Engineer: The target is GspG, the major pseudopilin of the type II secretion system in Gammaproteobacteria: LASLVVPNLLGSKEKADRQKAISDIVALENALDMYRLDNGRYPTTEQGLEALIQQPANMADSRNYRTGGYIKRLPKDPWGNDYQYLSPGE

The starting nanobody, numbered sequentially along its chain, is: QVQLQESGGGLEQAGDSLRLSCAASGLTVSDYAMGWFRQAPGKEREFVAYIGPGDGSTYYTNSVKGRFTISRDNAKNTVYLQMNSLKPEDTAVYYCARDRRPSRGIIHPADTYWGQGTQVTVSS

A model of the two together, with the target as the first chain:
């Protein structure tokens, strides 16, 4: 069983880590929605989540990009990894 | 009930090819972002490949680019992972995965539905 539930004795840290990851994902999704509202589309896969903190160099119309970006910083998950992003498109 | 059933795992030699399948029930695979994750012994699950909804963009982790191809057969409601040029480092349990909800493109094990997994072992 690859994703074993850790016994209850140690479960509070792992539950907290998972909750932090879910909170990060929700924050990123909210930022992505705000990006789309301003710019008419989600960032491309190549632009990535970096588009949420600084304006991509190859934007067709840069005037709608929000000064200061859409999220304060890109979080890492509780295990130190970047969150993975694949653009939903337009 | 939503179910994802992986199959096609096995024991291979380095350089061989293997095709994994993920049959879905209770959902239409083209409506969701679908992907493959893997977990090697003692390691966290890691992202391998992703196919977006509809006509779906694909994306791969760097270590499998050019060797693995994700695809989808909508008529069979099945997602595939074609694994070519296998290396011992590819040894892992491979999980088919789906976003919890229609996606904004974030893929992460913490917020994903999983299949049961299929073992792939690559010997040198």
């Amino acid at each position: 069983l690859a994703s074993l539930v850790v016994p209850n004795l140690l479960g509070s840290k792992e539950k907290a880590d998972r909750q932090k990851a879910i909170s990060d994902i929700v924050a990123l999704e909210n930022a992505l929605d705000m990006y789309r509202l301003d710019n008419g589309r989600y960032p491309t896969t190549e632009q990535g989540l970096e588009a949420l903190i600084q304006q991509p160099a190859n934007m067709a119309d840069s005037r709608n990009y929000r000064t200061g970006g859409y999220i304060k910083r890109l979080p890492k998950d509780p295990w130190g990894n970047d969150y993975q992003y694949l653009s939903p498109g337009e | 009930q939503v179910q994802l059933q992986e199959s096609g795992g096995g024991l291979e030699q380095a350089g061989d090819s293997l095709r994994l399948s993920c049959a879905a029930s209770g959902l239409t695979v083209s409506d969701y972002a679908m992907g493959w994750f893997r977990q090697a012994p003692g390691k966290e699950r890691e992202f391998v490949a992703y196919i977006g909804p509809g006509d779906g963009s694909t994306y791969y982790t760097n270590s499998v680019k050019g060797r693995f191809t994700i695809s989808r057969d909508n008529a069979k409601n099945t997602v595939y992972l074609q694994m070519n040029s296998l290396k011992p480092e590819d040894t892992a349990v491979y999980y088919c995965a789906r976003d919890r909800r229609p996606s904004r493109g974030i893929i992460h094990p913490a917020d994903t539905y999983w299949g049961q997994g299929t073992q792939v072992t690559v010997s040198s």

Analyst: All structures and outcomes here are computed predictions, not laboratory measurements.

Engineer: What does R104N do in the binder's CDR3?

Analyst: It is predicted to impair binding. Arg104 lies against the target's Glu29, Asp33 and Tyr42, forming a salt bridge with Asp33. The shorter, neutral asparagine probably cannot replace those contacts, though the variant cannot be placed reliably. The starting design remains the incumbent.

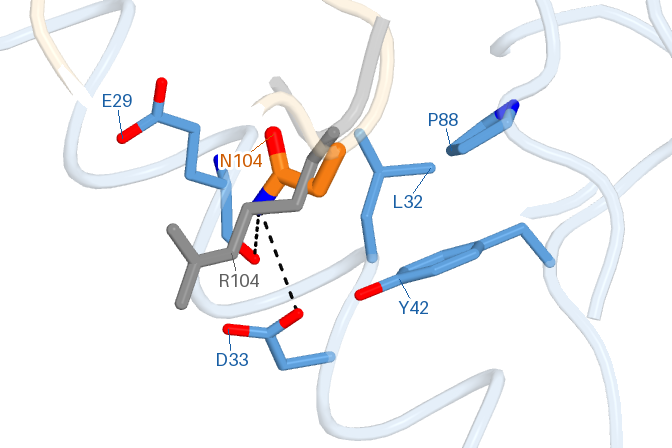
R104N, with the old side chain gray, the new one orange, and target residues including Glu29, Asp33 and Tyr42 blue. In every panel, a dashed line is a polar contact in that particular model; the discussion ignores those that don't recur across predictions.

Engineer: How about Y50S and Y59L together in CDR2?

Analyst: Predicted affinity increases greatly, and this variant becomes the incumbent. Tyr50 rests on the target's Leu86, whereas Ser50 only grazes it. Leu59 settles against target Gln84 and Leu86, which Tyr59 hardly reaches. Binder Ser57 gains a hydrogen bond to target Thr45 and binder Asp111 meets target Ile22, although binder Ile107 loses its backbone bond to Gln84. Smaller side chains may let CDR2 sit better, but neither mutation can be credited alone.

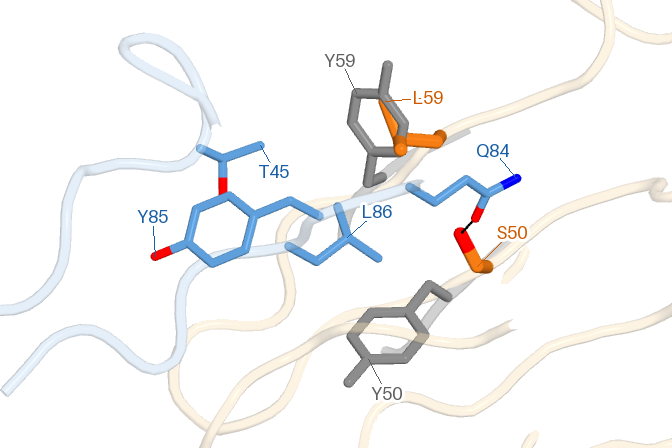
Y50S and Y59L beside target Thr45, Gln84 and Leu86.

Engineer: What happens with R101L and I106S in CDR3?

Analyst: The modelled interaction gets much weaker. In the incumbent, Arg101 forms a salt bridge with target Glu29, and Ile106 nestles among Ile25, Leu28 and Leu32 on the target's helix. The variant has no dependable pose. Losing either the charge or the hydrophobic anchor could be responsible.

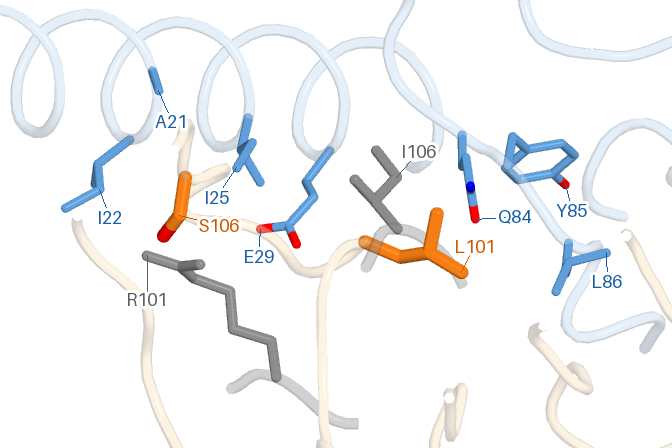
R101L and I106S laid onto the earlier design's pose, near target Ile25, Glu29 and Tyr85.

Engineer: And D99N, in the same loop?

Analyst: It is predicted to improve binding and is carried forward. Neither Asp99 nor Asn99 touches the target consistently, so the contacts do not explain why removing this negative charge helps.

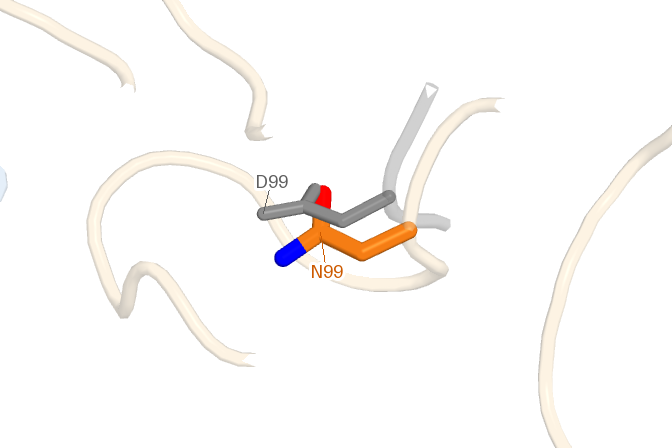
D99N, with no target residue close enough to be drawn.

Engineer: What does R104L give?

Analyst: The modelled interaction gets stronger, making this the incumbent. Arg104 touches target Glu29 and pairs with Asp33; Leu104 gives up that pairing and lies against target Glu29, Leu32 and Tyr42. Binder Arg101 also loses its salt bridge to Glu29. Covering the nonpolar patch at Leu32 and Tyr42 seems to outweigh the lost charge pairs.

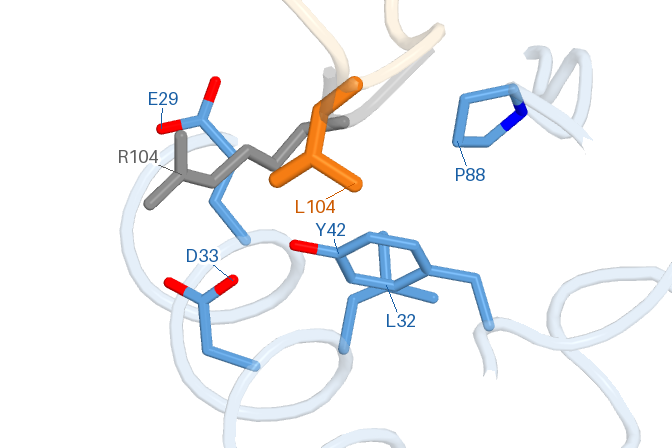
R104L among target Glu29, Leu32, Asp33 and Tyr42.

Engineer: Suppose S50Y restores the original tyrosine in CDR2.

Analyst: Predicted affinity is essentially unchanged, so Ser50 stays. In the incumbent it hydrogen-bonds to target Gln84. Tyr50 merely brushes target Leu86, and the binder's framework residue Phe47 leaves Gln84. Serine therefore looks dispensable in this background.

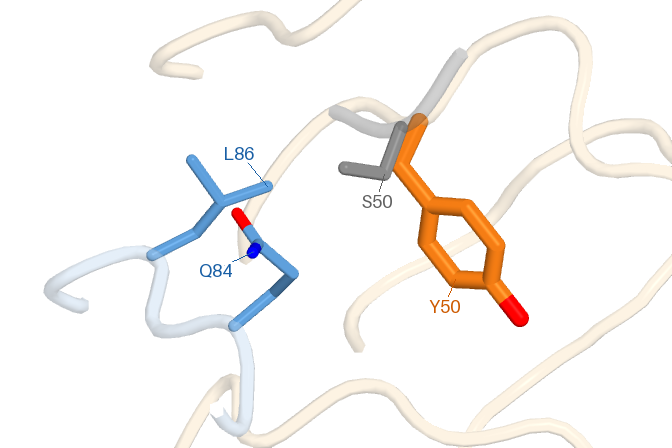
S50Y next to target Gln84 and Leu86.

Engineer: What about P53G, also in CDR2?

Analyst: Predicted affinity decreases sharply. Pro53 sits against target Pro88, while glycine only skims Ser87 and Pro88, and binder Ser50 loses its bond to target Gln84. The proline ring probably supplies both a nonpolar surface and a restraint on the loop's shape.

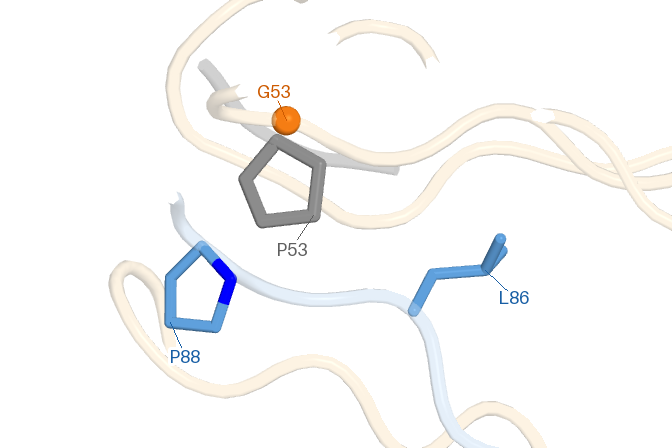
P53G facing target Leu86 and Pro88.

Engineer: How do L104R and G105D fare together in CDR3?

Analyst: They are predicted to impair binding severely. Arg104 trades leucine's contacts with target Leu32 and Tyr42 for salt bridges to Glu29 and Asp33. Asp105 keeps glycine's backbone hydrogen bond to target Leu86 but brings a charge against Leu32, Tyr85 and Pro88, a largely nonpolar setting that may suit it poorly. The binder's Ser50, Pro53 and Arg100 also lose interactions. The two mutations' shares are uncertain.

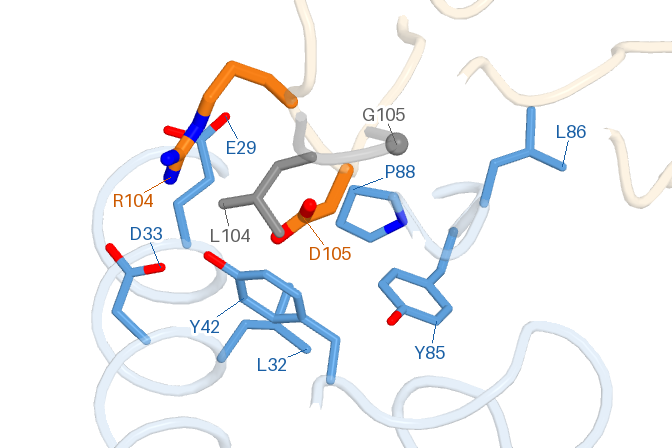
L104R and G105D with target Glu29, Leu32, Asp33, Tyr85 and Pro88.

Engineer: What is the effect of R100W in CDR3?

Analyst: The modelled interaction becomes far weaker. The incumbent's Arg100 forms a salt bridge with target Glu29, whereas tryptophan finds no lasting contact. Binder Arg101 switches from target Asp33 to Glu29, apparently without making up the loss.

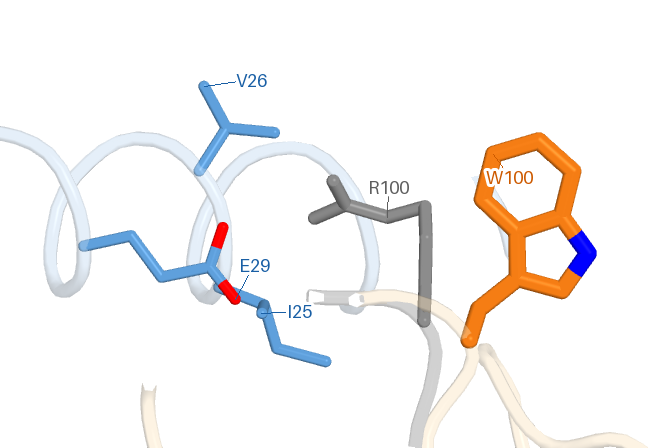
R100W near target Ile25, Val26 and Glu29.

Engineer: And R100Q?

Analyst: Predicted affinity decreases. Glutamine is polar but uncharged; it loses the salt bridge to target Glu29 and holds no steady contact of its own. Taken with tryptophan, this suggests that arginine's charge and reach matter here.

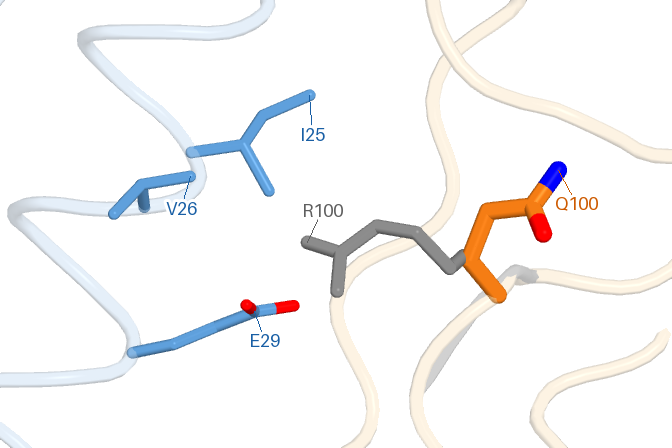
R100Q alongside target Ile25, Val26 and Glu29.

Engineer: What if L104R is paired with G105H?

Analyst: There is a large decrease in predicted affinity. Arg104 pairs with target Asp33 but lacks leucine's hold on Leu32 and Tyr42. His105 retains the backbone bond to target Leu86, hydrogen-bonds to Glu29 and presses against Leu32, Tyr42, Tyr85 and Pro88. The binder shifts, and CDR2 loses its hydrogen bonds to target Gln84 and Thr45 and its Pro53 contact with Pro88. Bulk at binder position 105 may gain local contacts at the expense of the neighbouring loop.

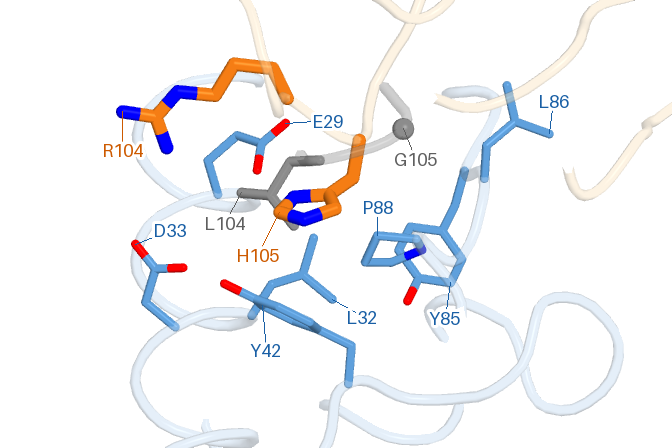
L104R and G105H amid target Glu29, Leu32, Asp33, Tyr42 and Tyr85.

Engineer: How does I107R in CDR3 compare?

Analyst: It is predicted to impair binding greatly. Ile107 makes only glancing contact with target Gln84, and the arginine variant has no reliable placement. The contacts leave a loss this large unexplained.

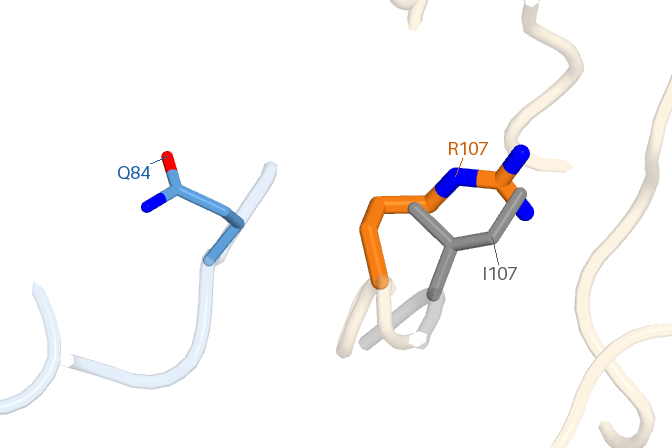
I107R beside target Gln84.

Engineer: Take P53R in CDR2 with L104Q in CDR3.

Analyst: Predicted binding stays about level, and the incumbent is retained. Arg53 preserves proline's contact with target Pro88 and adds a hydrogen bond to its backbone. Gln104 gives up target Leu32 and Tyr42 but hydrogen-bonds to Asp33 and the backbone of Glu29. Both replacements may be adequate, or one may offset the other.

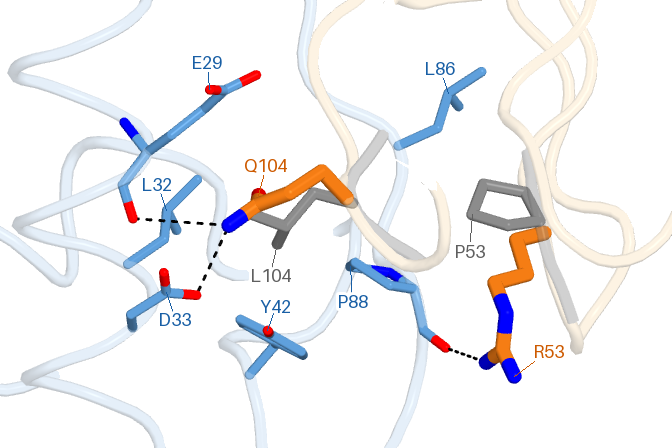
P53R and L104Q with target Glu29, Asp33 and Pro88.

Engineer: What comes of S50A in CDR2 plus G105S in CDR3?

Analyst: The modelled interaction gets weaker. Ala50 touches target Leu86 but cannot make serine's bond to Gln84. Ser105 keeps the backbone bond to Leu86 and adds contacts with target Glu29, Tyr85 and Pro88. Meanwhile, binder Arg100 and Arg101 lose their salt bridges to target Glu29 and Asp33. That rearrangement may be the cost, though neither mutation is isolated.

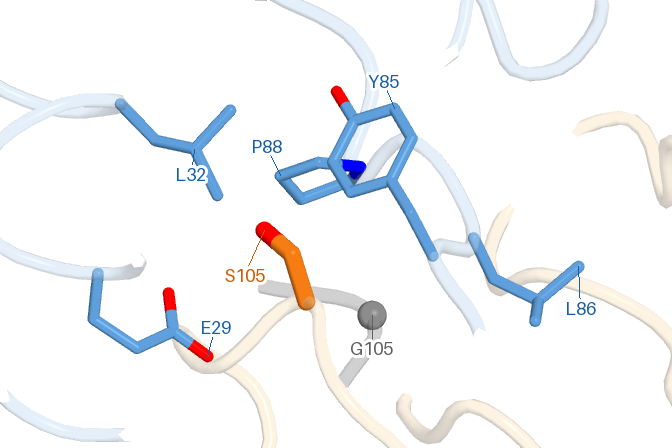
G105S near target Glu29, Tyr85, Leu86 and Pro88.

Engineer: What does G52V do in CDR2?

Analyst: Predicted affinity decreases steeply. Valine leans on target Leu86, which glycine scarcely reaches, but binder Phe47 and Ser50 lose their hold on target Gln84, and binder Pro53 leaves target Pro88. The branched side chain appears to wedge the surfaces apart.

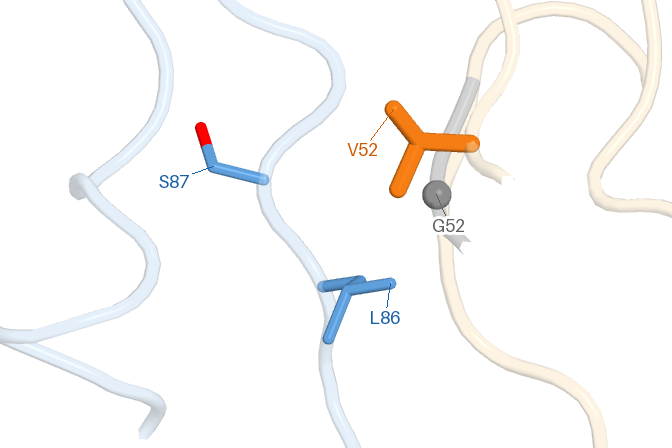
G52V next to target Leu86 and Ser87.

Engineer: And L104V with D111Y in CDR3?

Analyst: The pair is predicted to impair binding substantially. Valine keeps leucine's contacts with target Glu29 and Tyr42 but misses Leu32. Tyr111 retains aspartate's contact with target Ile22, adds Ile25 and removes a negative charge near Glu29. However, binder Arg100 loses its salt bridge to Glu29. That loss and the shorter reach at binder position 104 are both plausible causes.

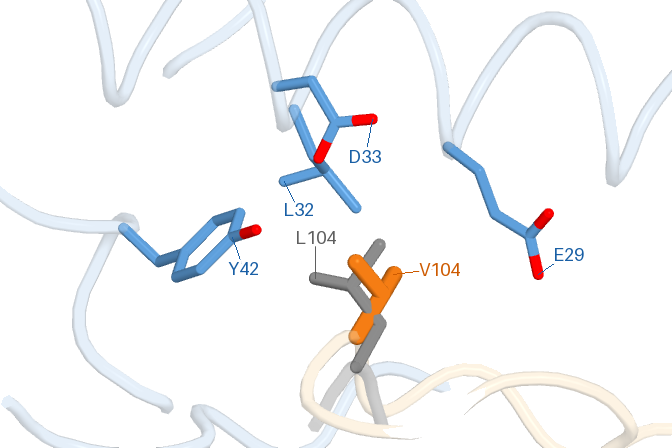
L104V among target Glu29, Leu32 and Tyr42.

Engineer: What if L59Y restores that CDR2 tyrosine?

Analyst: The modelled interaction is about as strong as before, and Leu59 stays. Tyrosine keeps the contact with target Gln84 but not Leu86. Since either tyrosine can return individually with little effect, the earlier gain from replacing both cannot be assigned to one position.

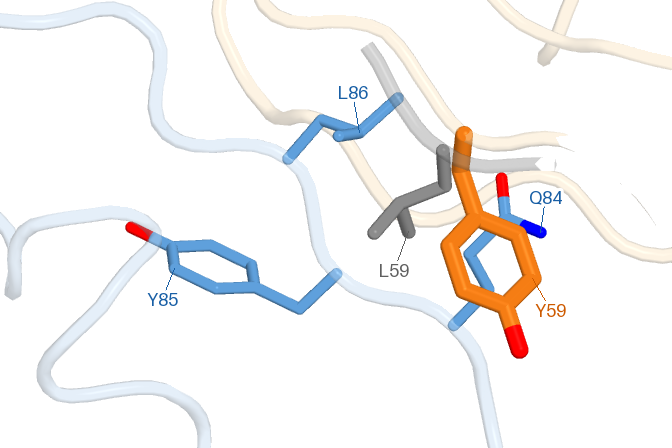
L59Y beside target Gln84, Tyr85 and Leu86.

Engineer: How about S50A and P53M within CDR2?

Analyst: Predicted affinity decreases by a wide margin. Ala50 exchanges serine's hydrogen bond to target Gln84 for contact with Leu86, while Met53, like proline, lies on target Pro88. Binder Leu59 moves from target Gln84 to Thr45, and binder Asp111 leaves target Ile22. Touching Pro88 seems insufficient when the surrounding fit changes, but either mutation could be responsible.

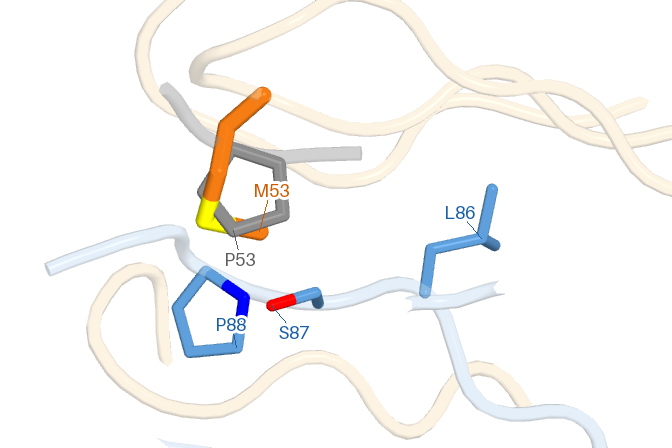
P53M facing target Leu86, Ser87 and Pro88.

Engineer: What happens with G52T in that loop?

Analyst: The modelled interaction gets far weaker. Threonine makes fuller contact with target Leu86 than glycine does and hydrogen-bonds to the Ser87 backbone. Yet binder Phe47 and Ser50 lose their interactions with target Gln84, and binder Ser57 loses its bond to target Thr45. Polar threonine and nonpolar valine fare alike, which points to a lack of room.

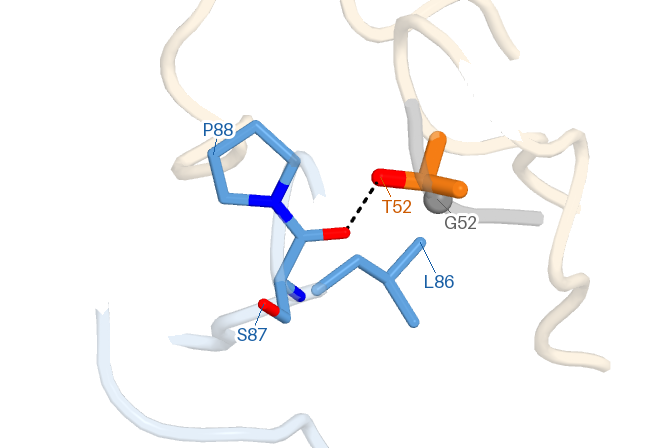
G52T alongside target Leu86, Ser87 and Pro88.

Engineer: Which design is best overall?

Analyst: The incumbent carrying Y50S, Y59L, D99N and R104L, which has a confidently modelled interface and far stronger predicted binding than the start: QVQLQESGGGLEQAGDSLRLSCAASGLTVSDYAMGWFRQAPGKEREFVASIGPGDGSTLYTNSVKGRFTISRDNAKNTVYLQMNSLKPEDTAVYYCARNRRPSLGIIHPADTYWGQGTQVTVSS

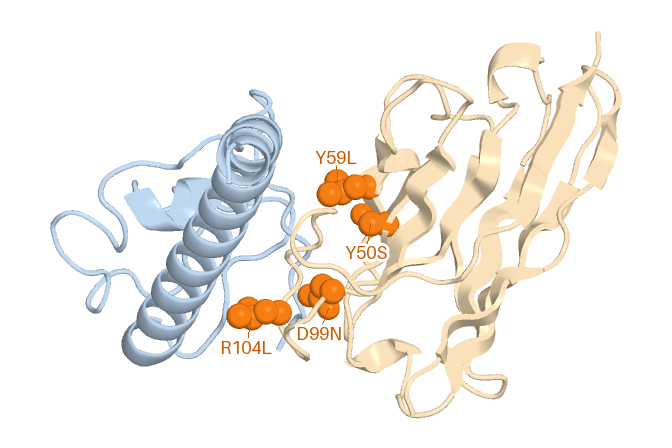
The final complex, with the target pale blue, the binder pale orange and side chains that differ from the start as orange spheres.

Engineer: What does this target want from a binder?

Analyst: The predictions favor a CDR3 that meets the target's helix with both hydrophobic and positive side chains. Binder Ile106 covers target Ile25, Leu28 and Leu32, and binder Leu104 extends that cover to Tyr42. Binder Arg100 and Arg101 pair with target Glu29 and Asp33, with the clearest evidence for Arg100. Binder His108, never varied, sits among target Ile25, Trp79 and Tyr83 and hydrogen-bonds to Asp77.

Along the target's loop from Gln84 to Pro88, they favor a close fit: glycine at binder position 52, probably glycine at 105, whose backbone bonds to target Leu86, and a side chain such as proline at 53 against target Pro88. Binder Phe47, Ser50 and Leu59 gather around target Gln84, with tyrosine tolerated singly at 50 or 59, while binder Ser57 bonds to target Thr45.

In the binder, the predictions disfavor branched residues at 52, glycine at 53, loss of the charge at 100, asparagine at 104 and arginine at 107. Side chains at 105 and alanine at 50 also look risky, though they appear only in paired mutations. Added local contacts tend not to raise predicted affinity when they displace the interactions around them.